The target is a DUF2642 domain-containing protein from Bacillales.

Target sequence: MVSEEQLDQFRVSGVTVRVVRDAMEANDVHGIVVAWDESSVVIRRPSRRVVKLSRIYSYAPASEERATPFEDAT

Starting antibody Fv, with VH and VL each numbered sequentially: VH: QVQLQESGPGLVKPSQTLSLTCSFSGFSLATPYRGAGWIRQPSGKGLEWLAHIDWSDTTLYNPSLKSRLTISKDTSKNQVSLKITSVTAADTAVYFCARGLPGSWVLRSWGQGTLVTVSS VL: DIQMTQSTSSLSASVGDRVTITCRASQSVDNALNWYQQKPGKAVKLLIYWAIILQSGVPSRFSGSGSGTDYTLTISSLQQEDFATYFCQQSYSLPLTFGQGTKLEIK

This is the structural model for those sequences.
């Protein structure tokens, strides 16, 4: 689960994060971190729409190599 | 579940200092990236944000009232306090404490409010 | 400071009606707009945040929409328990500011 420290760093920096939800890259969400709670993270997409996503997903700067936390699940 | 409860004096005389306390249950003020603040509502008027204090003791105040406000936190008692100096009748209001979502100014949890009347 | 305006101070409606409540900001608040329900003697309840996100435990008959300066709260089928005052709040910049509220009266 993404840590509070990581989420706060993303919020303060305004960095675009990539949220990896499953093995399909087409299902990734891009945007900036604007809020979170104990189970969810709110991402504001480039379109300015916001989405509430599970905190169990992978959150990392979009400039980094795509994480594959689900690659071992077949 | 998170609950907030305001406690205040009820009645305060003009020129005195108004002191308020908000007690938390189901949530620790020592939790990183969490904070709390105060909002007031004069009778028949809109809500006015007053102050906020975060987990690191960073304080923020409404600029229109900043010179008269002091917010503080006692994590061992799980309490947040607000002081307003030099009160007048304009400070008569229902005072609410509230807790935001981390990272934002969304006020997810509120107390039920406490009435403070400033009167001679 | 960003002024928040709710042009309607009170509404009367019947159970089952679709009700809309509007909120206008004096400048764009970029979807950082929240809706609250206030009942006398009760803790204020968060309904909608970031214009459209439903808070956990809030019935799905509540929804939010809008962008920029103009936002709406919709109750799709009014229930007896929805009698309350509703107000918006911008969370775009400090100081936080609130609409004056819209009192919903159920006939």
């Amino acid at each position: 689960m993404v840590s509070e420290e990581q989420l706060d760093q993303f919020r303060v920096s305004g960095v675009t994060v990539r949220v990896v939800r499953d093995a399909m890259e087409a299902n990734d969400v891009h945007g900036i971190v604007v809020a979170w709670d104990e189970s969810s993270v709110v991402i504001r997409r480039p379109s300015r729409r916001v989405v509430k996503l599970s905190r169990i997903y992978s959150y990392a700067p979009a400039s980094e190599e795509r994480a594959t936390p689900f690659e071992d699940a077949t | 579940q998170v609950q907030l409860q305001e406690s205040g004096p009820g009645l305060v005389k003009p020129s005195q200092t108004l002191s308020l306390t908000c007690s938390f249950s189901g949530f620790s003020l020592a939790t990183p990236y969490r904070g709390a603040g105060w909002i007031r509502q004069p009778s028949g008027k809109g809500l006015e944000w007053l102050a906020h204090i975060d987990w690191s003791d960073t304080t923020l105040y409404n600029p229109s009232l900043k010179s008269r406000l002091t917010i503080s936190k006692d994590t061992s008692k799980n309490q947040v306090s607000l002081k307003i100096t030099s009160v007048t009748a304009a400070d008569t209001a229902v005072y609410f404490c509230a807790r935001g979502l981390p990272g934002s100014w969304v006020l997810r949890s509120w107390g039920q409010g406490t009435l403070v009347t400033v009167s001679s | 400071d960003i002024q928040m305006t709710q042009s309607t101070s009170s509404l009367s409606a019947s159970v089952g009606d679709r009700v809309t409540i509007t909120c206008r900001a004096s400048q764009s608040v970029d979807n950082a707009l929240n809706w609250y329900q206030q009942k006398p003697g009760k803790a204020v309840k968060l309904l909608i945040y970031w214009a459209i996100i439903l808070q956990s435990g809030v019935p799905s008959r509540f929804s939010g929409s809008g962008s920029g300066t103009d936002y709406t709260l919709t109750i799709s089928s009014l229930q007896q328990e929805d009698f309350a005052t509703y107000f918006c709040q911008q969370s775009y910049s400090l100081p936080l500011t609130f609409g004056q509220g819209t009192k919903l009266e159920i006939k």

All structures and outcomes described here are computed predictions, not measurements.

## Trial 1: VH Y33I, VL S56Y

VH Y33I with VL S56Y is expected to hurt, so the starting design remains the parent, the best design so far. VH Y33, in CDR-H1, lies against target W36 and the helical residues E4, E5 and D8, while VL S56 grazes target K52. The variant cannot be placed reliably. Isoleucine may cover the helix less well than a ring, but neither change is isolated.

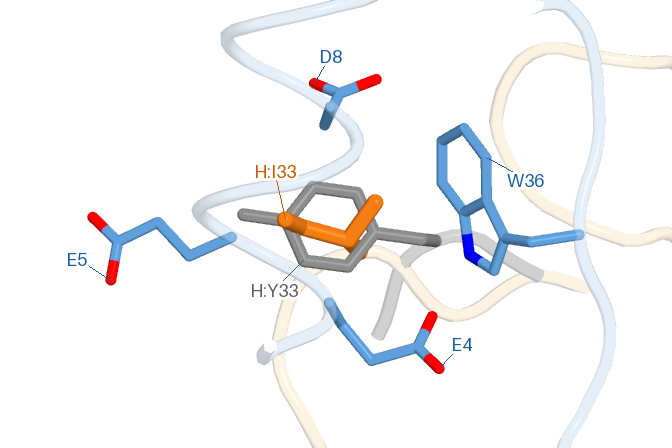
VH Y33I near target E4, E5, D8 and W36, with the old side chain gray, the new one orange and target residues blue. Only one of the repeated predictions is pictured each time, with dashes for its possible hydrogen bonds; some don't hold up in repeat predictions, and the text doesn't count them.

## Trial 2: VH Y33F

VH Y33F alone is also expected to hurt. Phenylalanine keeps the ring that meets the target helix and W36 but lacks the hydroxyl. No dependable binding geometry emerges, and the parent shows no hydrogen bond from that hydroxyl to explain the loss.

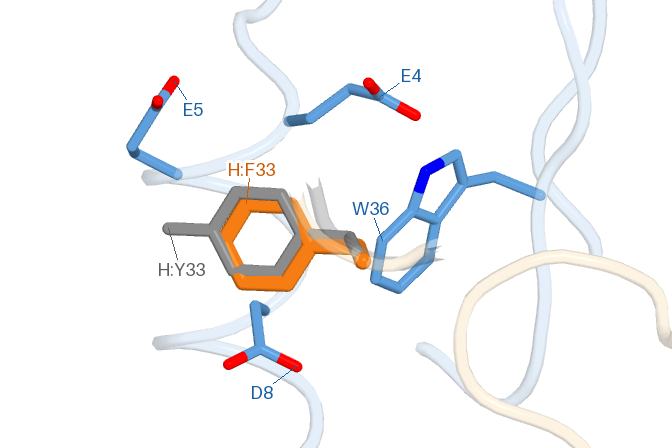
VH Y33F beside target E4, E5, D8 and W36.

## Trial 3: VL N31G

VL N31G is expected to help and becomes the parent. This CDR-L1 position gives up a hydrogen bond to the backbone of target R48, while neighbouring VL D30 gains a backbone hydrogen bond to target R44. Glycine's flexibility may let the loop settle more favorably.

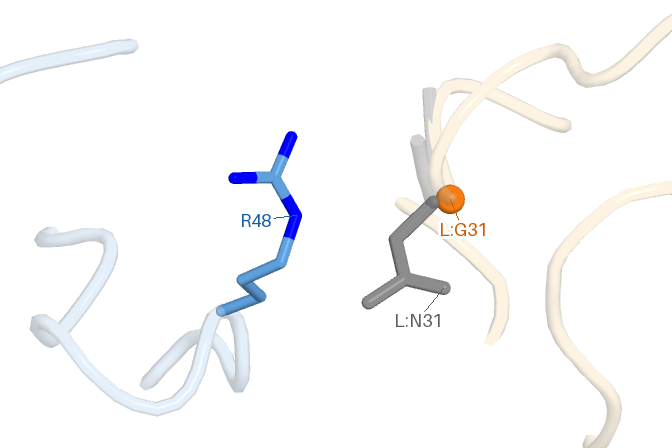
VL N31G beside target R48.

## Trial 4: VH R108S, VL I52S

Together, VH R108S and VL I52S are expected to help, and both carry forward. VH 108, in CDR-H3, loses its salt bridge with target E38. In CDR-L2, the smaller VL S52 only brushes target V50, against which isoleucine packed, while VL I53 gains contact with target V51. The loop may sit better on this strand, although the trial does not separate the changes.

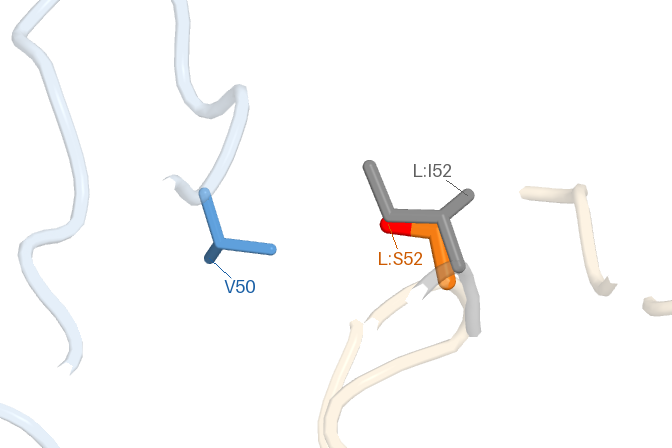
VL I52S beside target V50.

## Trial 5: VH G103D, VL G31Q

Pairing VH G103D with VL G31Q is expected to hurt severely. In the parent, VH G103 in CDR-H3 makes a backbone hydrogen bond to target R11, and VL G31 skims target R44. The variant's placement is uncertain. Aspartate could restrict the loop's backbone or bring unwelcome charge near target D8.

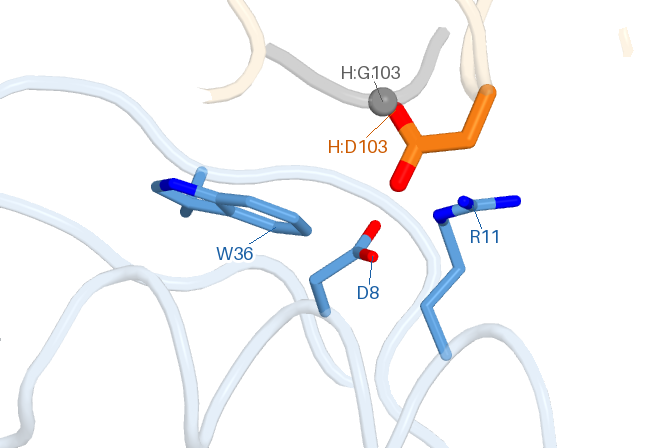
VH G103D overlaid on the parent's pose, with target D8, R11 and W36.

## Trial 6: VH R34H, VL W50V

VH R34H plus VL W50V is expected to hurt greatly. Histidine loses the CDR-H1 salt bridges with target E4 and E38, though it also removes a like charge near target R55. In CDR-L2, valine keeps contact with target V50 but lacks tryptophan's reach to target V34 and R44. Either loss could account for the result.

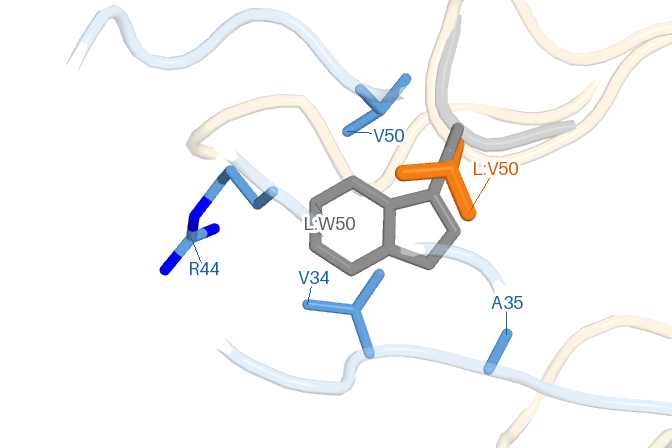
VL W50V among target V34, A35, R44 and V50.

## Trial 7: VH S108R

Restoring arginine through VH S108R is expected to hurt substantially. Serine has no stable target contact, yet with arginine the complex is no longer modelled with confidence. Arginine thus appears unfavorable here despite its earlier salt bridge with target E38, suggesting that its removal contributes to the gain in trial 4.

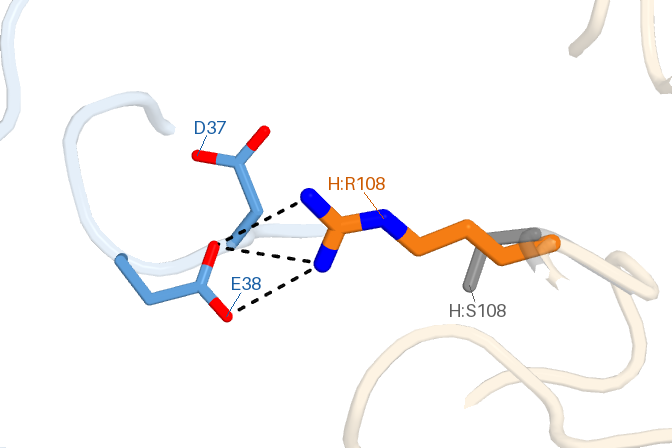
VH S108R near target D37 and E38.

## Trial 8: VH S56K

The CDR-H2 change VH S56K is expected to help and joins the parent. Neither serine nor lysine touches the target consistently, so the contacts do not explain the gain.

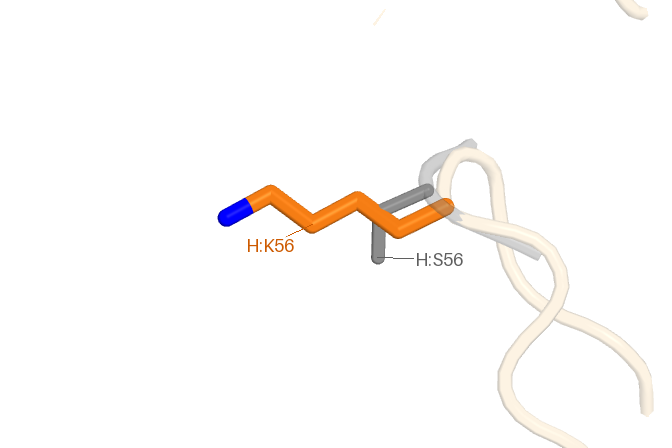
VH S56K, with no target residue close enough to be drawn.

## Trial 9: VL D30S, VL L54V

VL D30S combined with VL L54V is expected to hurt. Serine keeps the backbone hydrogen bond to target R44 but forfeits the salt bridges with target R44 and R48. Valine loses a faint contact with target K52, and VH P102 gains one with target D37. Removing negative charge beside the arginines is the likelier cause, though it is not tested alone.

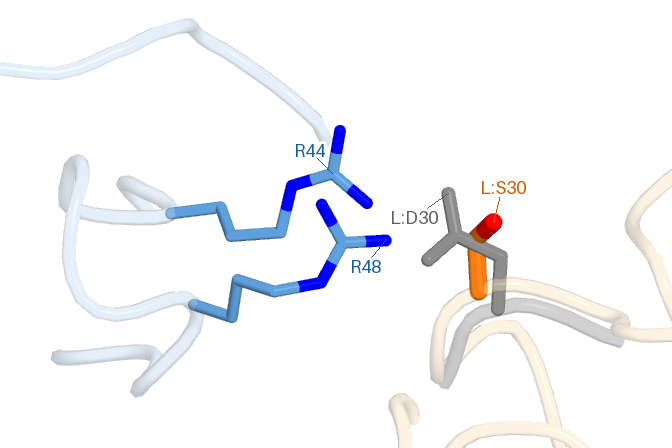
VL D30S beside target R44 and R48.

## Trial 10: VH P102M

VH P102M is expected to make little difference, and the parent keeps proline. Methionine preserves this CDR-H3 position's packing against target W36, adds a backbone-to-backbone hydrogen bond with it, and reaches target D37. Elsewhere, VH Y33 meets target W36, VH L101 meets target A35, and VH R99 forms a salt bridge with target E38. Losing proline's rigidity may offset these additions.

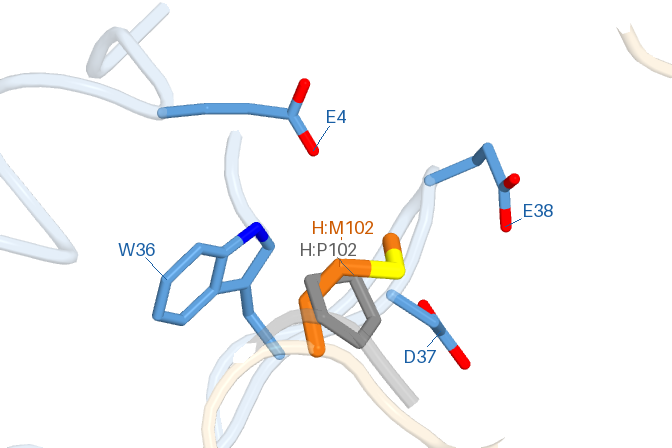
VH P102M near target E4, W36, D37 and E38.

## Trial 11: VH P102G, W105P; VL G31N, I53F

The combination of VH P102G, VH W105P, VL G31N and VL I53F is expected to hurt badly. In the parent, VH P102 rests on target W36, and VL I53 nestles among target V42, V50, V51 and K52. VL G31 has only marginal contact, and VH W105 none that persists. The variant has no reliable placement. Phenylalanine may be too bulky for its site, or the glycine and proline may reshape CDR-H3.

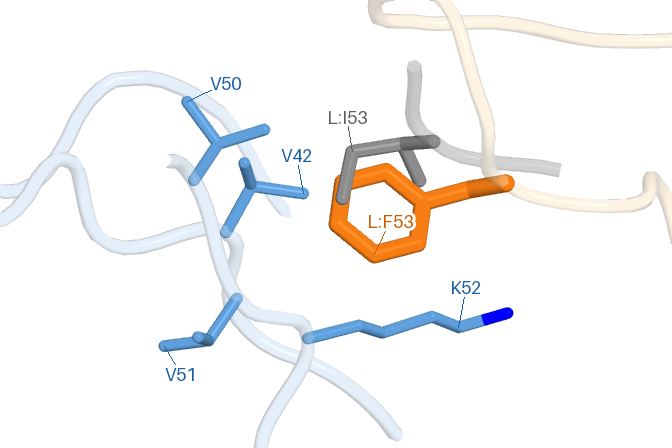
VL I53F among target V42, V50, V51 and K52.

## Trial 12: VH R34N, L101W; VL D30E, Y49E

VH R34N, VH L101W, VL D30E and VL Y49E are jointly expected to hurt severely. They remove the charge paired with target E4 and E38, add bulk near target W36 and D37, and lengthen the acid facing target R44 and R48. They also put a charge where the framework tyrosine covers hydrophobic target V42. Any of these could matter, and the modelled complex is too uncertain to distinguish them.

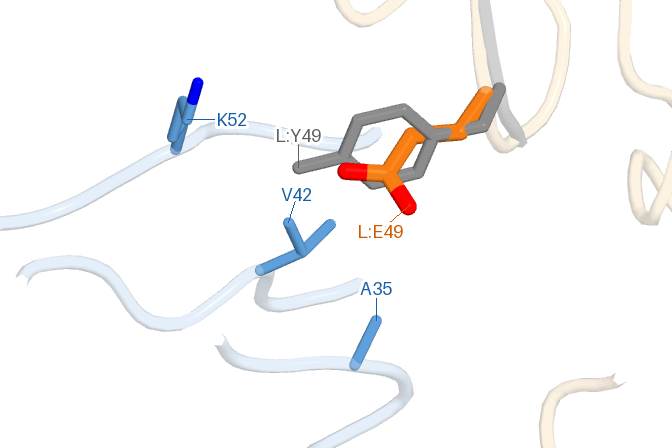
VL Y49E overlaid on the parent's pose, with target A35, V42 and K52.

## Trial 13: VH Y33F, S108D; VL V29I, G31Q

As a set, VH Y33F, VH S108D, VL V29I and VL G31Q are expected to help, and all enter the parent. VL Q31 hydrogen bonds to target R44 and the backbone of target R48, where glycine offered little contact. VH F33 keeps the packing against target E4, E5 and D8, while VH 108 and VL 29 still make no lasting contact. VH R34 loses its salt bridge with target E4, and VL W50 its contact with target R44.

The glutamine's bonds are a plausible source of the gain, but no change is isolated. Given trial 2, phenylalanine may simply be tolerated in this background.

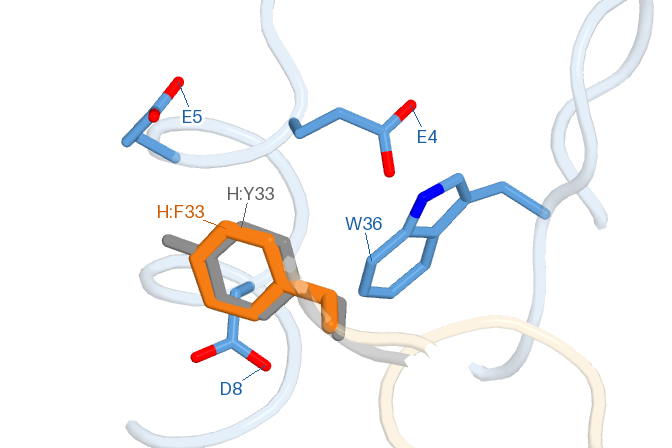
VH Y33F beside target E4, E5, D8 and W36.

## Trial 14: VH R34S

On its own, VH R34S is expected to hurt greatly. Serine cannot replace arginine's salt bridge with target E38, and no well-defined complex is predicted. This supports a need for a long, positive side chain, consistent with trials 6 and 12.

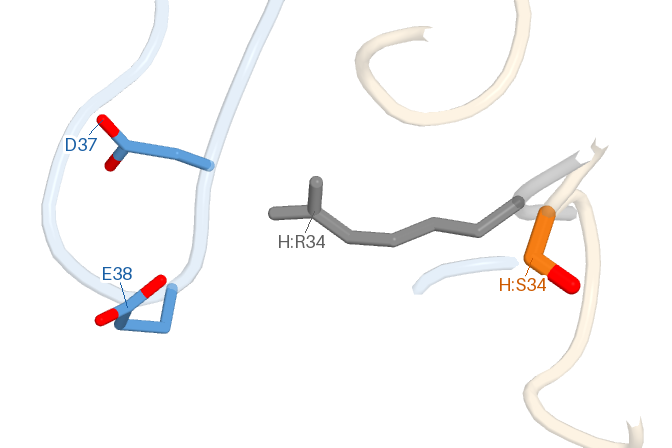
VH R34S near target D37 and E38.

## Trial 15: VH L101I, G103D; VL S52N, S56E

Combining VH L101I, VH G103D, VL S52N and VL S56E is expected to hurt substantially. In the parent, VH G103 bonds to target R11. The others make glancing contacts: VH L101 with target A35, W36 and D37, VL S52 with target V50, and VL S56 with target K52. The variant's geometry is unresolved. VH G103D, shared with trial 5, is a suspect but is not tested alone.

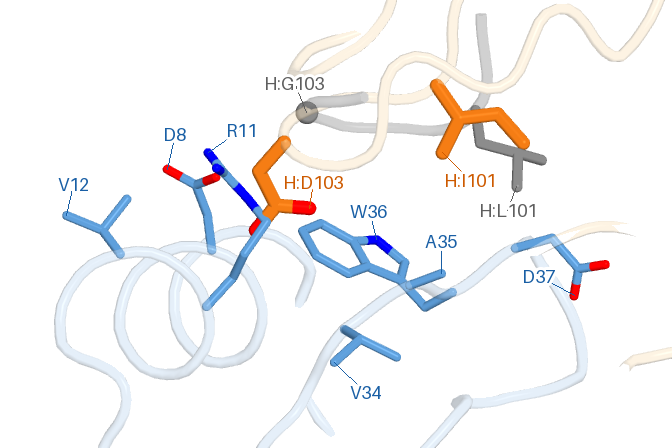
VH G103D and L101I overlaid on the parent's pose, with target residues including D8, R11, A35 and W36.

## Trial 16: VL S52T

VL S52T is expected to hurt. Threonine, like serine, only grazes target V50. VL W50 regains contact with target R44, but VL Q31 loses its hydrogen bond to the backbone of target R48. A branched side chain may shift the neighbouring loops, which would also fit the removal of isoleucine in trial 4.

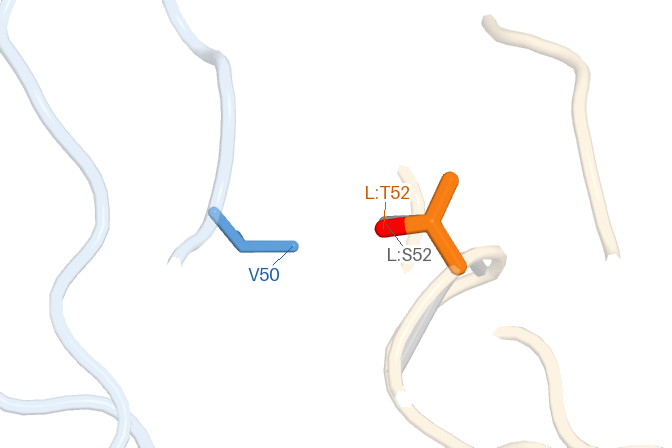
VL S52T beside target V50.

## Trial 17: VH F33N

VH F33N is expected to hurt badly. Asparagine hydrogen bonds to the backbone of target E4 and touches target D8 and W36, but loses the ring's packing against target E4 and E5. VL Q31 also loses its bond to target R44. The new polar contact apparently cannot replace broad coverage of the helix.

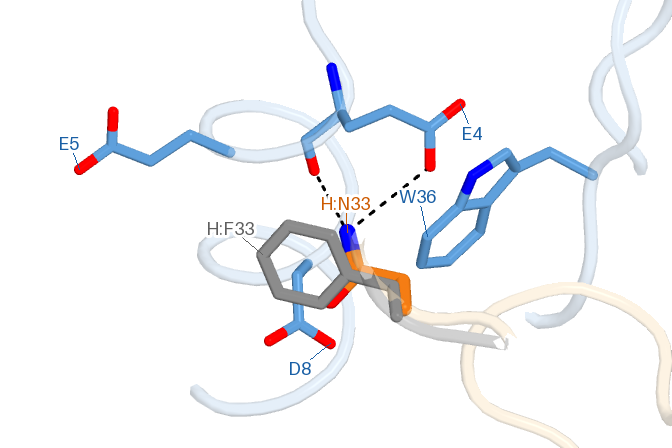
VH F33N beside target E4, E5, D8 and W36.

## Best design

The best design comes from trial 13 and is predicted to be far better than the start, with a confidently modelled interface. It carries VH Y33F, S56K and R108D, and VL V29I, N31Q and I52S.

Final sequence: VH: QVQLQESGPGLVKPSQTLSLTCSFSGFSLATPFRGAGWIRQPSGKGLEWLAHIDWKDTTLYNPSLKSRLTISKDTSKNQVSLKITSVTAADTAVYFCARGLPGSWVLDSWGQGTLVTVSS VL: DIQMTQSTSSLSASVGDRVTITCRASQSIDQALNWYQQKPGKAVKLLIYWASILQSGVPSRFSGSGSGTDYTLTISSLQQEDFATYFCQQSYSLPLTFGQGTKLEIK

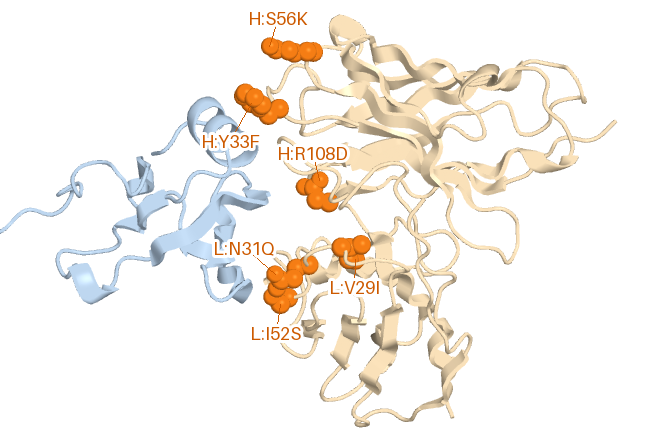
The whole final complex, with the target pale blue, the binder pale orange and side chains that differ from the start as orange spheres.

## What the predictions favor

On the target's acidic side, the predictions favor an aromatic ring at VH 33 against target E4, E5 and D8, and arginine at VH 34 paired with target E38. In CDR-H3, proline or methionine at VH 102 suits target W36, and glycine at VH 103 supplies a backbone bond to target R11.

At target R44 and R48, they favor aspartate at VL 30, accompanied in the best design by glutamine at VL 31. The target's valine-rich strands are best matched by aromatic VL Y49 and W50 and aliphatic VL I53, with a small serine at VL 52. Lysine at VH 56 is favored without an evident contact.

The predictions disfavor arginine at VH 108, threonine at VL 52, and small polar residues at VH 33 or 34. Evidence from combined changes also cautions against aspartate at VH 103, loss of charge at VL 30, and replacement of the hydrophobic residues at VL 49, 50 and 53.